Biochemist: The site on this GCN5-like N-acetyltransferase from Pseudomonas combines a strand edge, whose backbone needs hydrogen-bond partners, with a helical face that mixes greasy and charged side chains. How does a 91-residue minibinder satisfy both?

The target sequence is: MNEIDRLLREEQIARGGAFIQGVTVDEYLNKIKKHAEILVHFIEGQCAGFAAFYCNDPLKEQAFITLVLVAPHFRGRNVAIALLEGVICLARARGFANCQLEVDADNEAALQLYAKLGFKVMLKRAARSRLIKIL

The starting binder is: MAEIEIHVVLRRRGGRVRYRYRYRAPAGRRPPIRYSLLAVLAMINFAWGNPRHPEIAAMIAEAEKAPEAEGERIAREIIALADRLDDRDFR

Here is the predicted structure of the unmutated complex.
């Protein structure tokens, strides 16, 4: 878990405090460690990235991916896609109807990646878009 | 345990690459182990499934549809197979 803390804090610093918004990094980490499921991908002993998601709705309507983060050294190596495939597979196997996430509206690389995985725009806002994949 | 970790050594031209894939449940929660295994195995299948290893992909699809106990058994068989993935047919 220290690997996830380090990656998130480093990204928050790199983004000038704009990566996690509305709460502190500590509050966010506490929330995901308590309530989220986490997939982690390691390459040669290093944490390449992780995904945190909520897949606990008793009505099994919506799973939600709250964070996907890939370490800078490992970008472009399909780490994000592997993590997302794991989440999608788990949510589908549990019988969830859909999987949703939010992404910065100007993040073209992430939007293209999510489109390849079958996510579509559900709601478009000035700063962020809500995407949905039917399972 | 609330955590599952799978270690994989992929042999490539000129050496080995060591991977670890981890699932962690929320604090105080323990979902059925089948789903934790399937999540990790889907990551493994994507990482090596281009070209896809046909029997792993087929076993994952079977485990997703199977009743709980059978799905768990299949998922454990996939892990045993994954521990032996150093086959050069896999790219």
């Amino acid at each position: 878990m220290n690997e996830i803390d380090r990656l998130l804090r480093e990204e928050q610093i790199a983004r000038g405090g704009a990566f996690i918004q509305g709460v502190t990094v500590d509050e966010y980490l506490n929330k995901i460690k308590k309530h989220a499921e986490i997939l982690v991908h390691f390459i040669e002993g290093q944490c390449a990235g992780f995904a945190a998601f909520y897949c606990n709705d008793p009505l099994k309507e919506q799973a939600f991916i709250t964070l996907v983060l890939v370490a800078p050294h490992f970008r472009g190596r399909n780490v994000a896609i592997a993590l997302l495939e794991g989440v999608i597979c788990l949510a589908r196997a549990r019988g969830f109807a859909n999987c949703q996430l939010e992404v910065d509206a100007d993040n073209e690389a992430a939007l293209q990646l999510y489109a390849k995985l079958g996510f579509k725009v559900m709601l478009k806002r000035a700063a962020r878009s809500r995407l949905i994949k039917i399972l | 345990m609330a955590e599952i970790e799978i270690h994989v050594v992929l042999r490539r031209r000129g050496g080995r690459v060591r991977y670890r894939y981890r699932y962690r449940a929320p604090a105080g929660r323990r979902p059925p182990i089948r789903y934790s295994l399937l999540a990790v195995l889907a990551m493994i299948n994507f990482a090596w499934g281009n070209p896809r290893h046909p029997e792993i992909a087929a076993m994952i699809a079977e485990a997703e549809k199977a009743p709980e106990a059978e799905g768990e058994r299949i998922a454990r068989e996939i892990i045993a197979l994954a521990d032996r993935l150093d086959d050069r047919d896999f790219r």

Structural biologist: It pairs its second strand with that edge and lays its first helix against the helical face. All structures and outcomes here are unverified predictions from a model, not measurements. Each step is compared with the best design so far, the reference, initially the starting binder.

Biochemist: Binder Arg20, in the pairing strand, lies against target Phe42 and hydrogen-bonds to it through the backbone. What happens to binding with R20S?

Structural biologist: It likely stays put, so the reference stands. Serine keeps both interactions, suggesting that the long side chain is dispensable in this design.

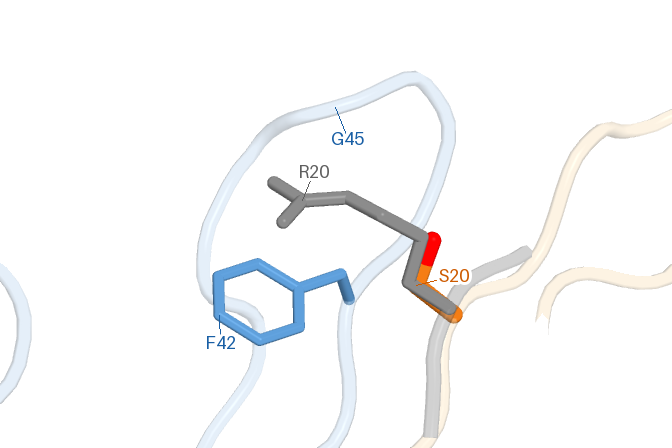
R20S near target Phe42 and Gly45, with the old side chain gray, the new one orange and target residues blue. These views use one predicted model apiece and draw its polar contacts as dashes; some don't hold up in repeat predictions, and the text doesn't count them.

Biochemist: Binder Arg22 pairs with target Val40, touches Val40 and Phe42, and forms a salt bridge with Glu3. In what direction, if any, would R22P move binding?

Structural biologist: Downward, by prediction. Proline makes no lasting contact, and the binder shifts. With no amide hydrogen and a constrained backbone, it probably disrupts the strand pairing.

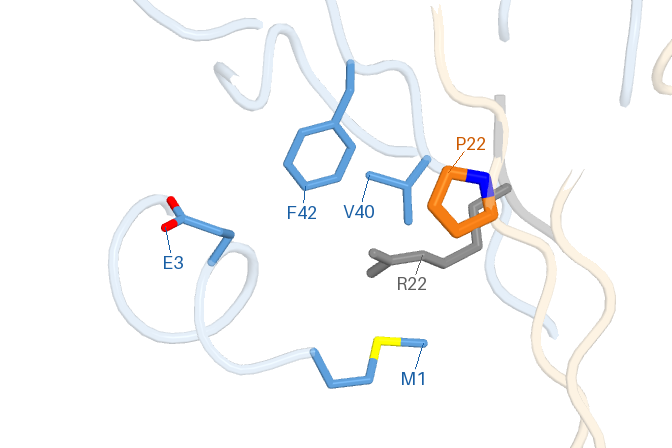
R22P with target Met1, Glu3, Val40 and Phe42.

Biochemist: Phe46, on the binder's first helix, covers target Asn78, Ile81, Ala82 and Glu85. Does F46I strengthen, weaken or preserve binding?

Structural biologist: Preserves it, by this estimate, and phenylalanine stays. Isoleucine gives up Asn78 but reaches the rest, so a nonpolar side chain without a ring seems sufficient.

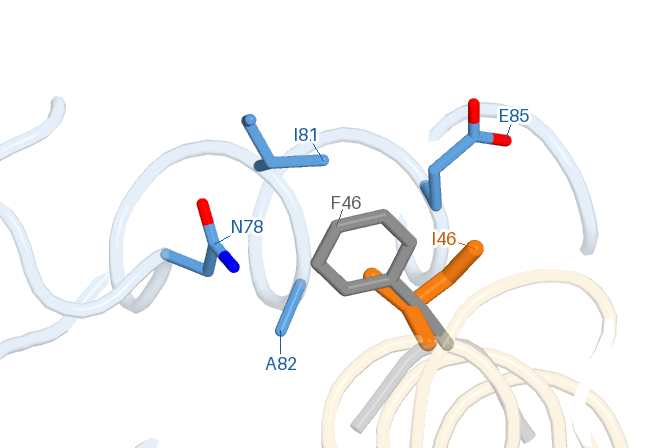
F46I with target Asn78, Ile81, Ala82 and Glu85.

Biochemist: Binder Tyr23 hydrogen-bonds to target Glu37 and rests against it, Leu39 and Leu90. Is Y23R worth synthesizing for tighter binding?

Structural biologist: No, it probably binds far worse. The model cannot place this variant with confidence, so its contacts are unknown. Arginine might suit Glu37, but presumably its charge is a poor substitute for a ring against the leucines.

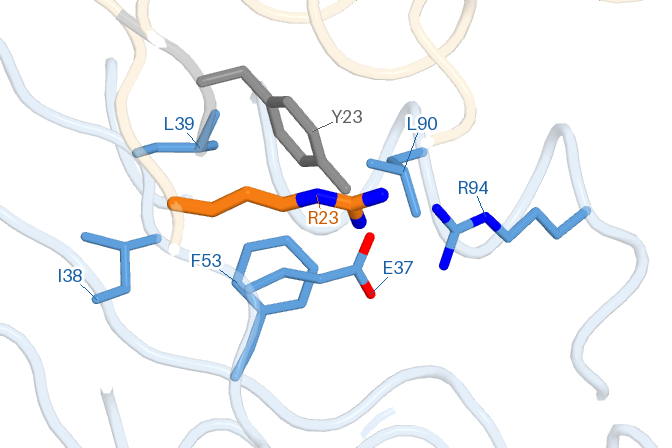
Y23R laid onto the reference pose, with target Glu37, Leu39, Leu90 and neighbors.

Biochemist: Tyr35, in the binder's first helix, leans on target Ala93 and Arg94. What does Y35S do to binding?

Structural biologist: It likely goes up, and this variant becomes the reference. Serine hydrogen-bonds to Arg94 and touches Leu90. Binder Arg34 also gains a hydrogen bond to the target's Ala93 backbone, while binder Ala39 meets target Gly86 and binder Glu64 meets target Arg92. Removing the ring may let the helix settle closer.

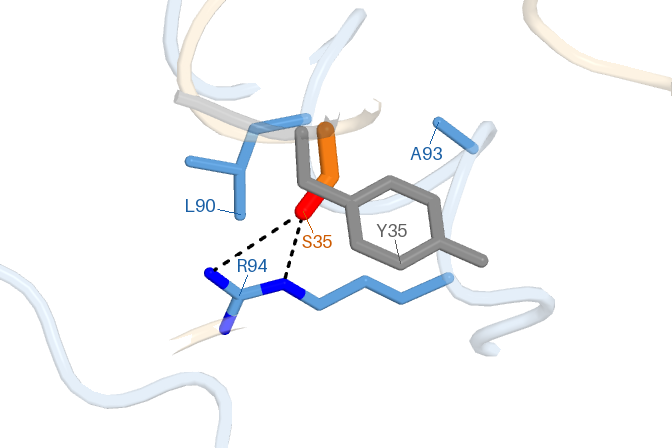
Y35S with target Leu90, Ala93 and Arg94.

Biochemist: Binder Arg24 now touches target Met1, hydrogen-bonds to the Lys33 backbone and pairs with Ile38. Which way, if any, would R24I move binding?

Structural biologist: Neither way, in the model. Isoleucine keeps only the backbone pairing with Ile38, so the arginine's other contacts appear to add little in this reference.

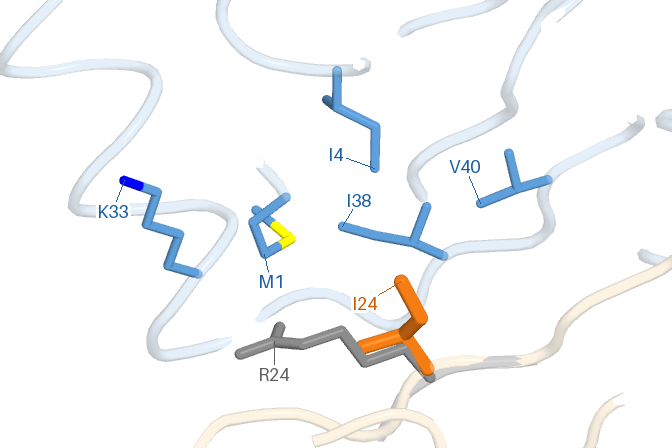
R24I with target Met1, Lys33, Ile38 and neighbors.

Biochemist: What is your estimate for R24V, replacing that same arginine beside target Met1, Lys33 and Ile38?

Structural biologist: Predicted binding is preserved again, and Arg24 stays. Valine touches Met1 and pairs with Ile38, which supports the idea that the backbone does the work at this stage.

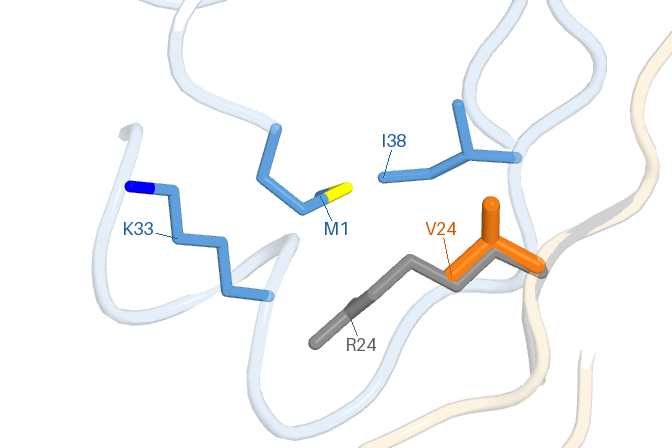
R24V with target Met1, Lys33 and Ile38.

Biochemist: Ala39, on the binder's first helix, sits against target Leu39, Gly86 and Leu90. Is A39M worth making?

Structural biologist: No, it probably binds much worse. Methionine touches the same residues, but binder Tyr23 loses both target leucines. The extra bulk seems to crowd the tyrosine off its patch.

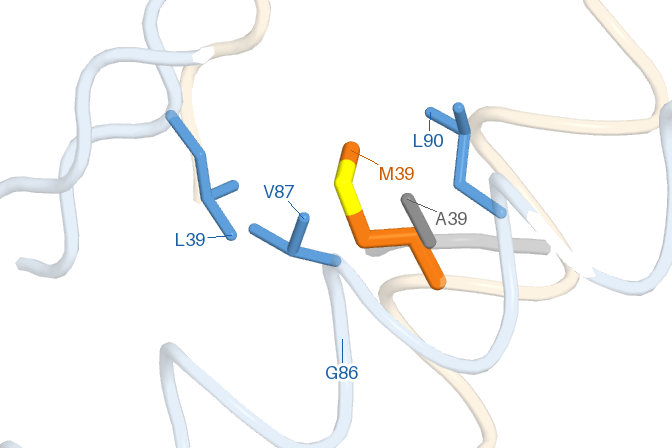
A39M with target Leu39, Gly86, Val87 and Leu90.

Biochemist: Ile60, in the binder's second helix, only grazes target Cys89. What happens with I60V?

Structural biologist: Binding likely goes down. Valine still grazes Cys89, but hydrogen bonds from binder Ala27 to target Lys34 and binder Arg34 to target Ala93 disappear. The local contact doesn't explain this; packing within the binder may change.

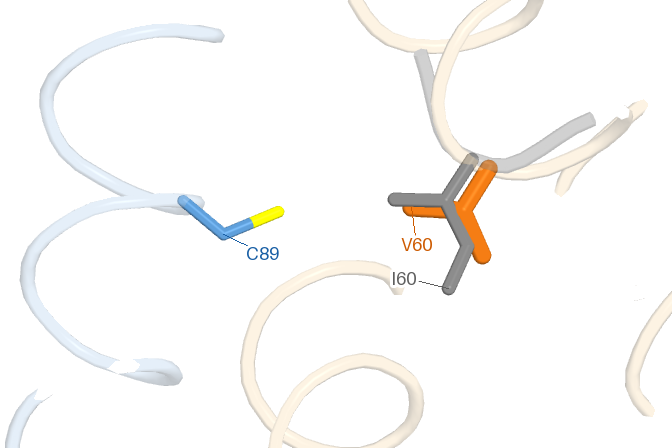
I60V with target Cys89.

Biochemist: On that helix, binder Glu64 touches target Cys89, Arg92 and Ala93, with a salt bridge to Arg92. In what direction, if any, would E64D move binding?

Structural biologist: Downward, in the prediction. Aspartate retains only Ala93. It has the same charge but is one methylene shorter, probably too short to reach Arg92.

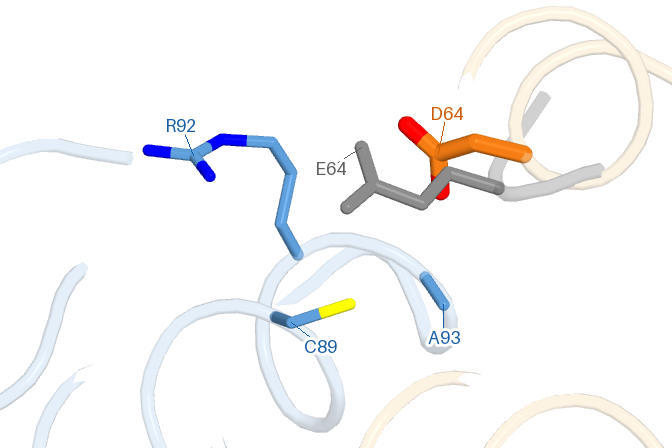
E64D with target Cys89, Arg92 and Ala93.

Biochemist: Asn45, in the binder's first helix, has no persistent target contact. Would N45R strengthen, weaken or preserve binding?

Structural biologist: Strengthen it, by this estimate, making Y35S/N45R the reference. Arginine merely brushes target Cys89. Elsewhere, binder Pro31 meets target Glu37 and binder Ser36 hydrogen-bonds to target Arg94, while some contacts lapse, including binder Glu64 with Cys89. The benefit may be indirect, perhaps because arginine suits a helix better than asparagine does.

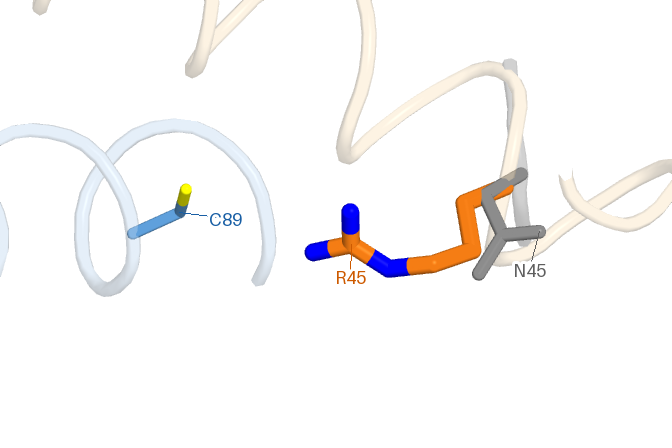
N45R with target Cys89.

Biochemist: Binder Ala39 still faces target Leu39, Gly86 and Leu90. Does A39I merit synthesis for tighter binding?

Structural biologist: No, expect far weaker binding. Isoleucine keeps those neighbors, yet binder Tyr23 again loses both leucines. A branched and an unbranched side chain have the same effect, which points to size as the problem.

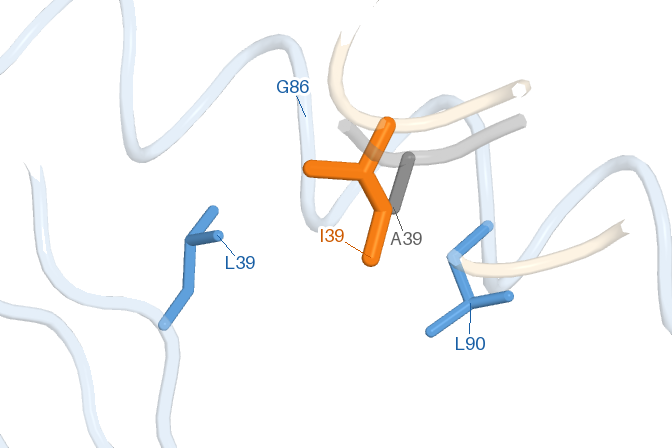
A39I with target Leu39, Gly86 and Leu90.

Biochemist: In this reference, binder Arg24 only pairs with the backbone of target Ile38. What happens with R24I now?

Structural biologist: Binding likely drops sharply, although this mutation looked neutral earlier. Isoleucine keeps the pairing and adds packing against Ile38, but the binder's Pro31 and Ser36 lose target Glu37 and Arg94. The earlier reference lacked those contacts, which may explain the difference.

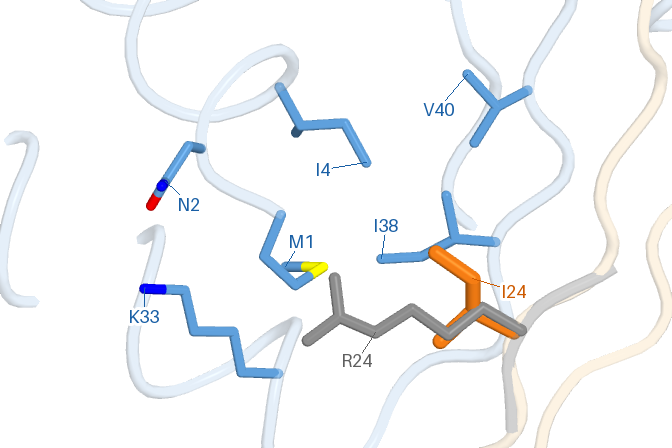
R24I in the Y35S/N45R background, with target Met1, Lys33, Ile38 and neighbors.

Biochemist: Met43, on the binder's first helix, reaches target Leu39, Ala82 and Leu83. Where, if anywhere, would M43V move binding?

Structural biologist: Steeply downward, the model suggests. Valine touches only Ala82. It is probably too short to fill the hydrophobic space by the leucines, and its branching is less comfortable in a helix.

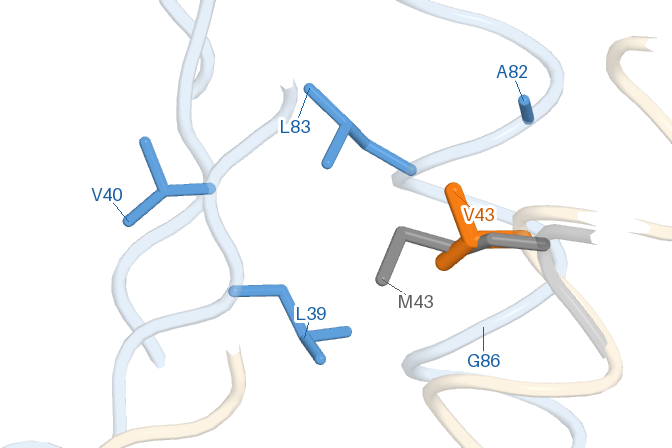
M43V with target Leu39, Ala82, Leu83 and neighbors.

Biochemist: Tyr21, in the binder's pairing strand, lies against target His41. What is your best estimate for Y21F?

Structural biologist: It weakens predicted binding greatly. Phenylalanine still meets His41, but the binder's Pro31 and Ser36 contacts go, as does binder Phe46 against target Asn78. The hydroxyl had no evident target partner, so the local contacts leave this unexplained.

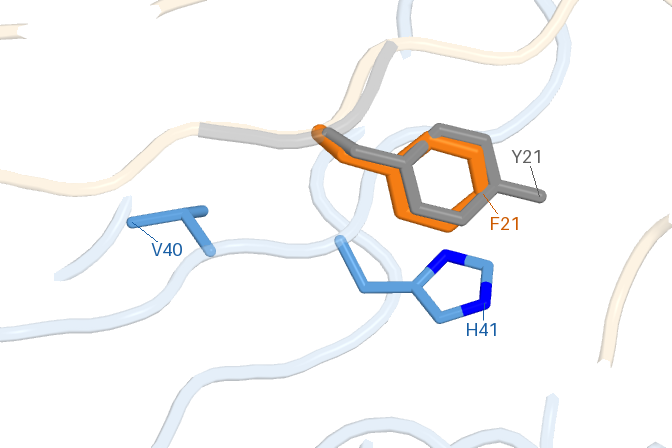
Y21F with target Val40 and His41.

Biochemist: Binder Arg20 still pairs with target Phe42 and rests against it. Is R20N worth synthesizing?

Structural biologist: No, it probably binds far worse. Asparagine keeps both interactions, and binder Arg45 gains a salt bridge with target Glu85, but binder Pro31, Arg34 and Ser36 lose their partners. Serine was tolerated in the starting design, so lost length or charge alone seems insufficient. Asparagine's poor fit to strands, or the changed background, could be responsible.

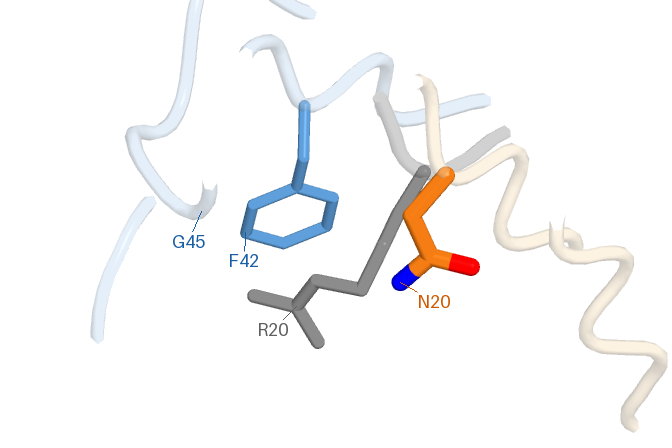
R20N with target Phe42 and Gly45.

Biochemist: Binder Phe46 still covers target Asn78, Ile81, Ala82 and Glu85. What becomes of binding with F46R?

Structural biologist: It likely goes down. Arginine forms a salt bridge with Glu85 and touches Ile81 and Ala82, but loses Asn78, and the binder's Pro31 and Ser36 contacts lapse. Isoleucine also lost Asn78 without a predicted penalty, so this patch may simply prefer nonpolar cover to a charge.

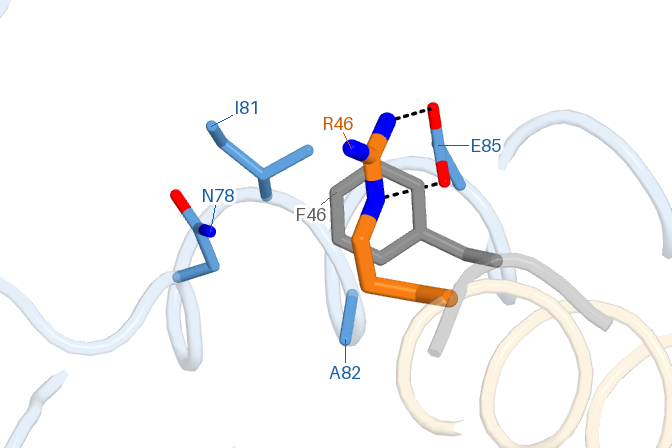
F46R with target Asn78, Ile81, Ala82 and Glu85.

Biochemist: Ile79, in the binder's third helix, makes no regular contact with the target. In what direction, if any, would I79L move binding?

Structural biologist: Far downward, by prediction. Leucine doesn't engage the target either, yet the Pro31 and Ser36 contacts vanish, and binder Phe46 leaves target Asn78. No direct contact accounts for it; the binder's own helices may repack.

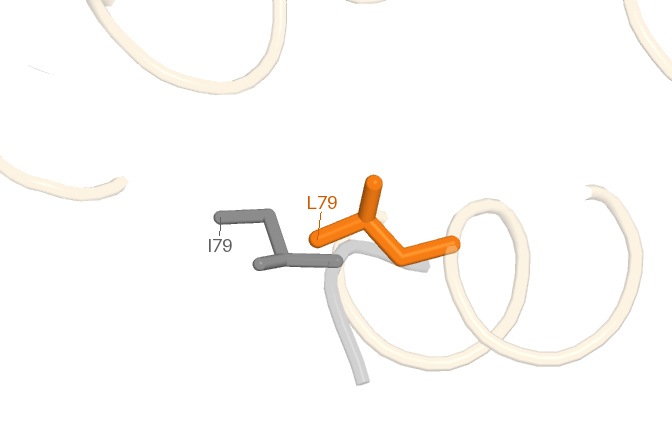
I79L with the old binder laid onto the new pose and no target residue near enough to draw.

Biochemist: Binder Glu64 has no lasting target contact in the current reference. Does E64M strengthen, weaken or preserve binding?

Structural biologist: Weakens it markedly, by this estimate. Methionine reaches target Cys89 and Arg92, but the binder again loses the Pro31 and Ser36 contacts and Phe46's hold on Asn78. Together with aspartate, this hints that glutamate's length and charge both matter, though without a salt bridge in this reference the reason is uncertain.

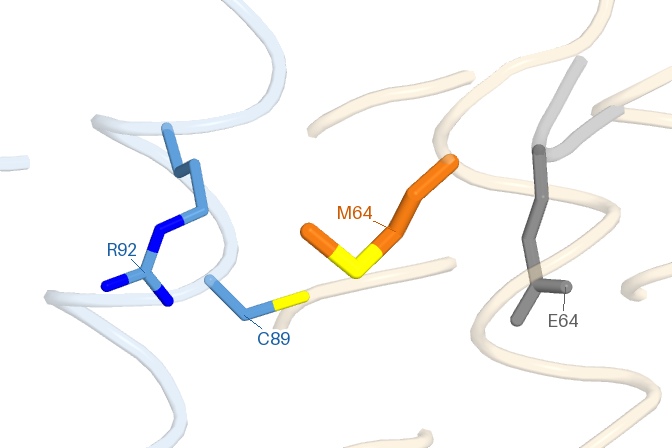
E64M with target Cys89 and Arg92.

Biochemist: Which design comes out best overall?

Structural biologist: Y35S/N45R, which is predicted to bind far better than the starting design and has a confidently modelled interface.

Its sequence is: MAEIEIHVVLRRRGGRVRYRYRYRAPAGRRPPIRSSLLAVLAMIRFAWGNPRHPEIAAMIAEAEKAPEAEGERIAREIIALADRLDDRDFR

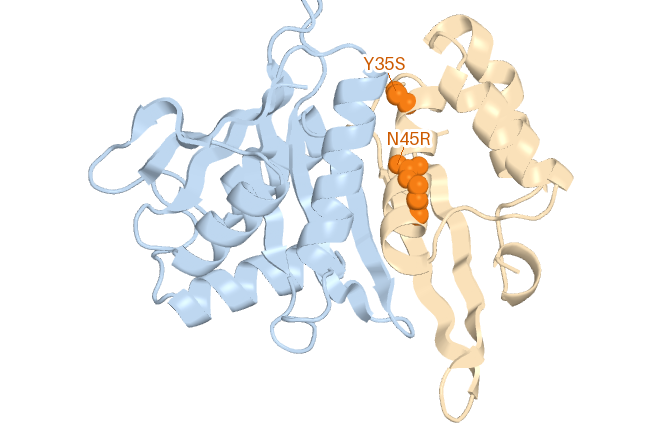
The final complex, with the target pale blue, the binder pale orange and the side chains that differ from the start as orange spheres.

Biochemist: So what does this target want from a binder?

Structural biologist: The predictions favor an unbroken strand, with binder residues 18, 20, 22 and 24 pairing with target Glu44, Phe42, Val40 and Ile38. They favor tyrosine at binder position 21, against target His41, and at 23, where the ring covers target Leu39 and Leu90 and the side chain hydrogen-bonds to Glu37.

On the binder's first helix, they favor a small polar serine at 35 beside target Arg94, a tiny alanine at 39, a long hydrophobic methionine at 43 and a nonpolar residue at 46. Arginine is preferred to asparagine at 45, despite hardly touching the target.

They argue against proline in the pairing strand, bulk at 39, shortening at 43, and arginine at 23 or 46. They also favor leaving binder Arg20, Arg24, Ile60, Glu64 and Ile79 alone: a conservative or previously harmless mutation can cost predicted binding, and a new local contact may not repay what is lost elsewhere.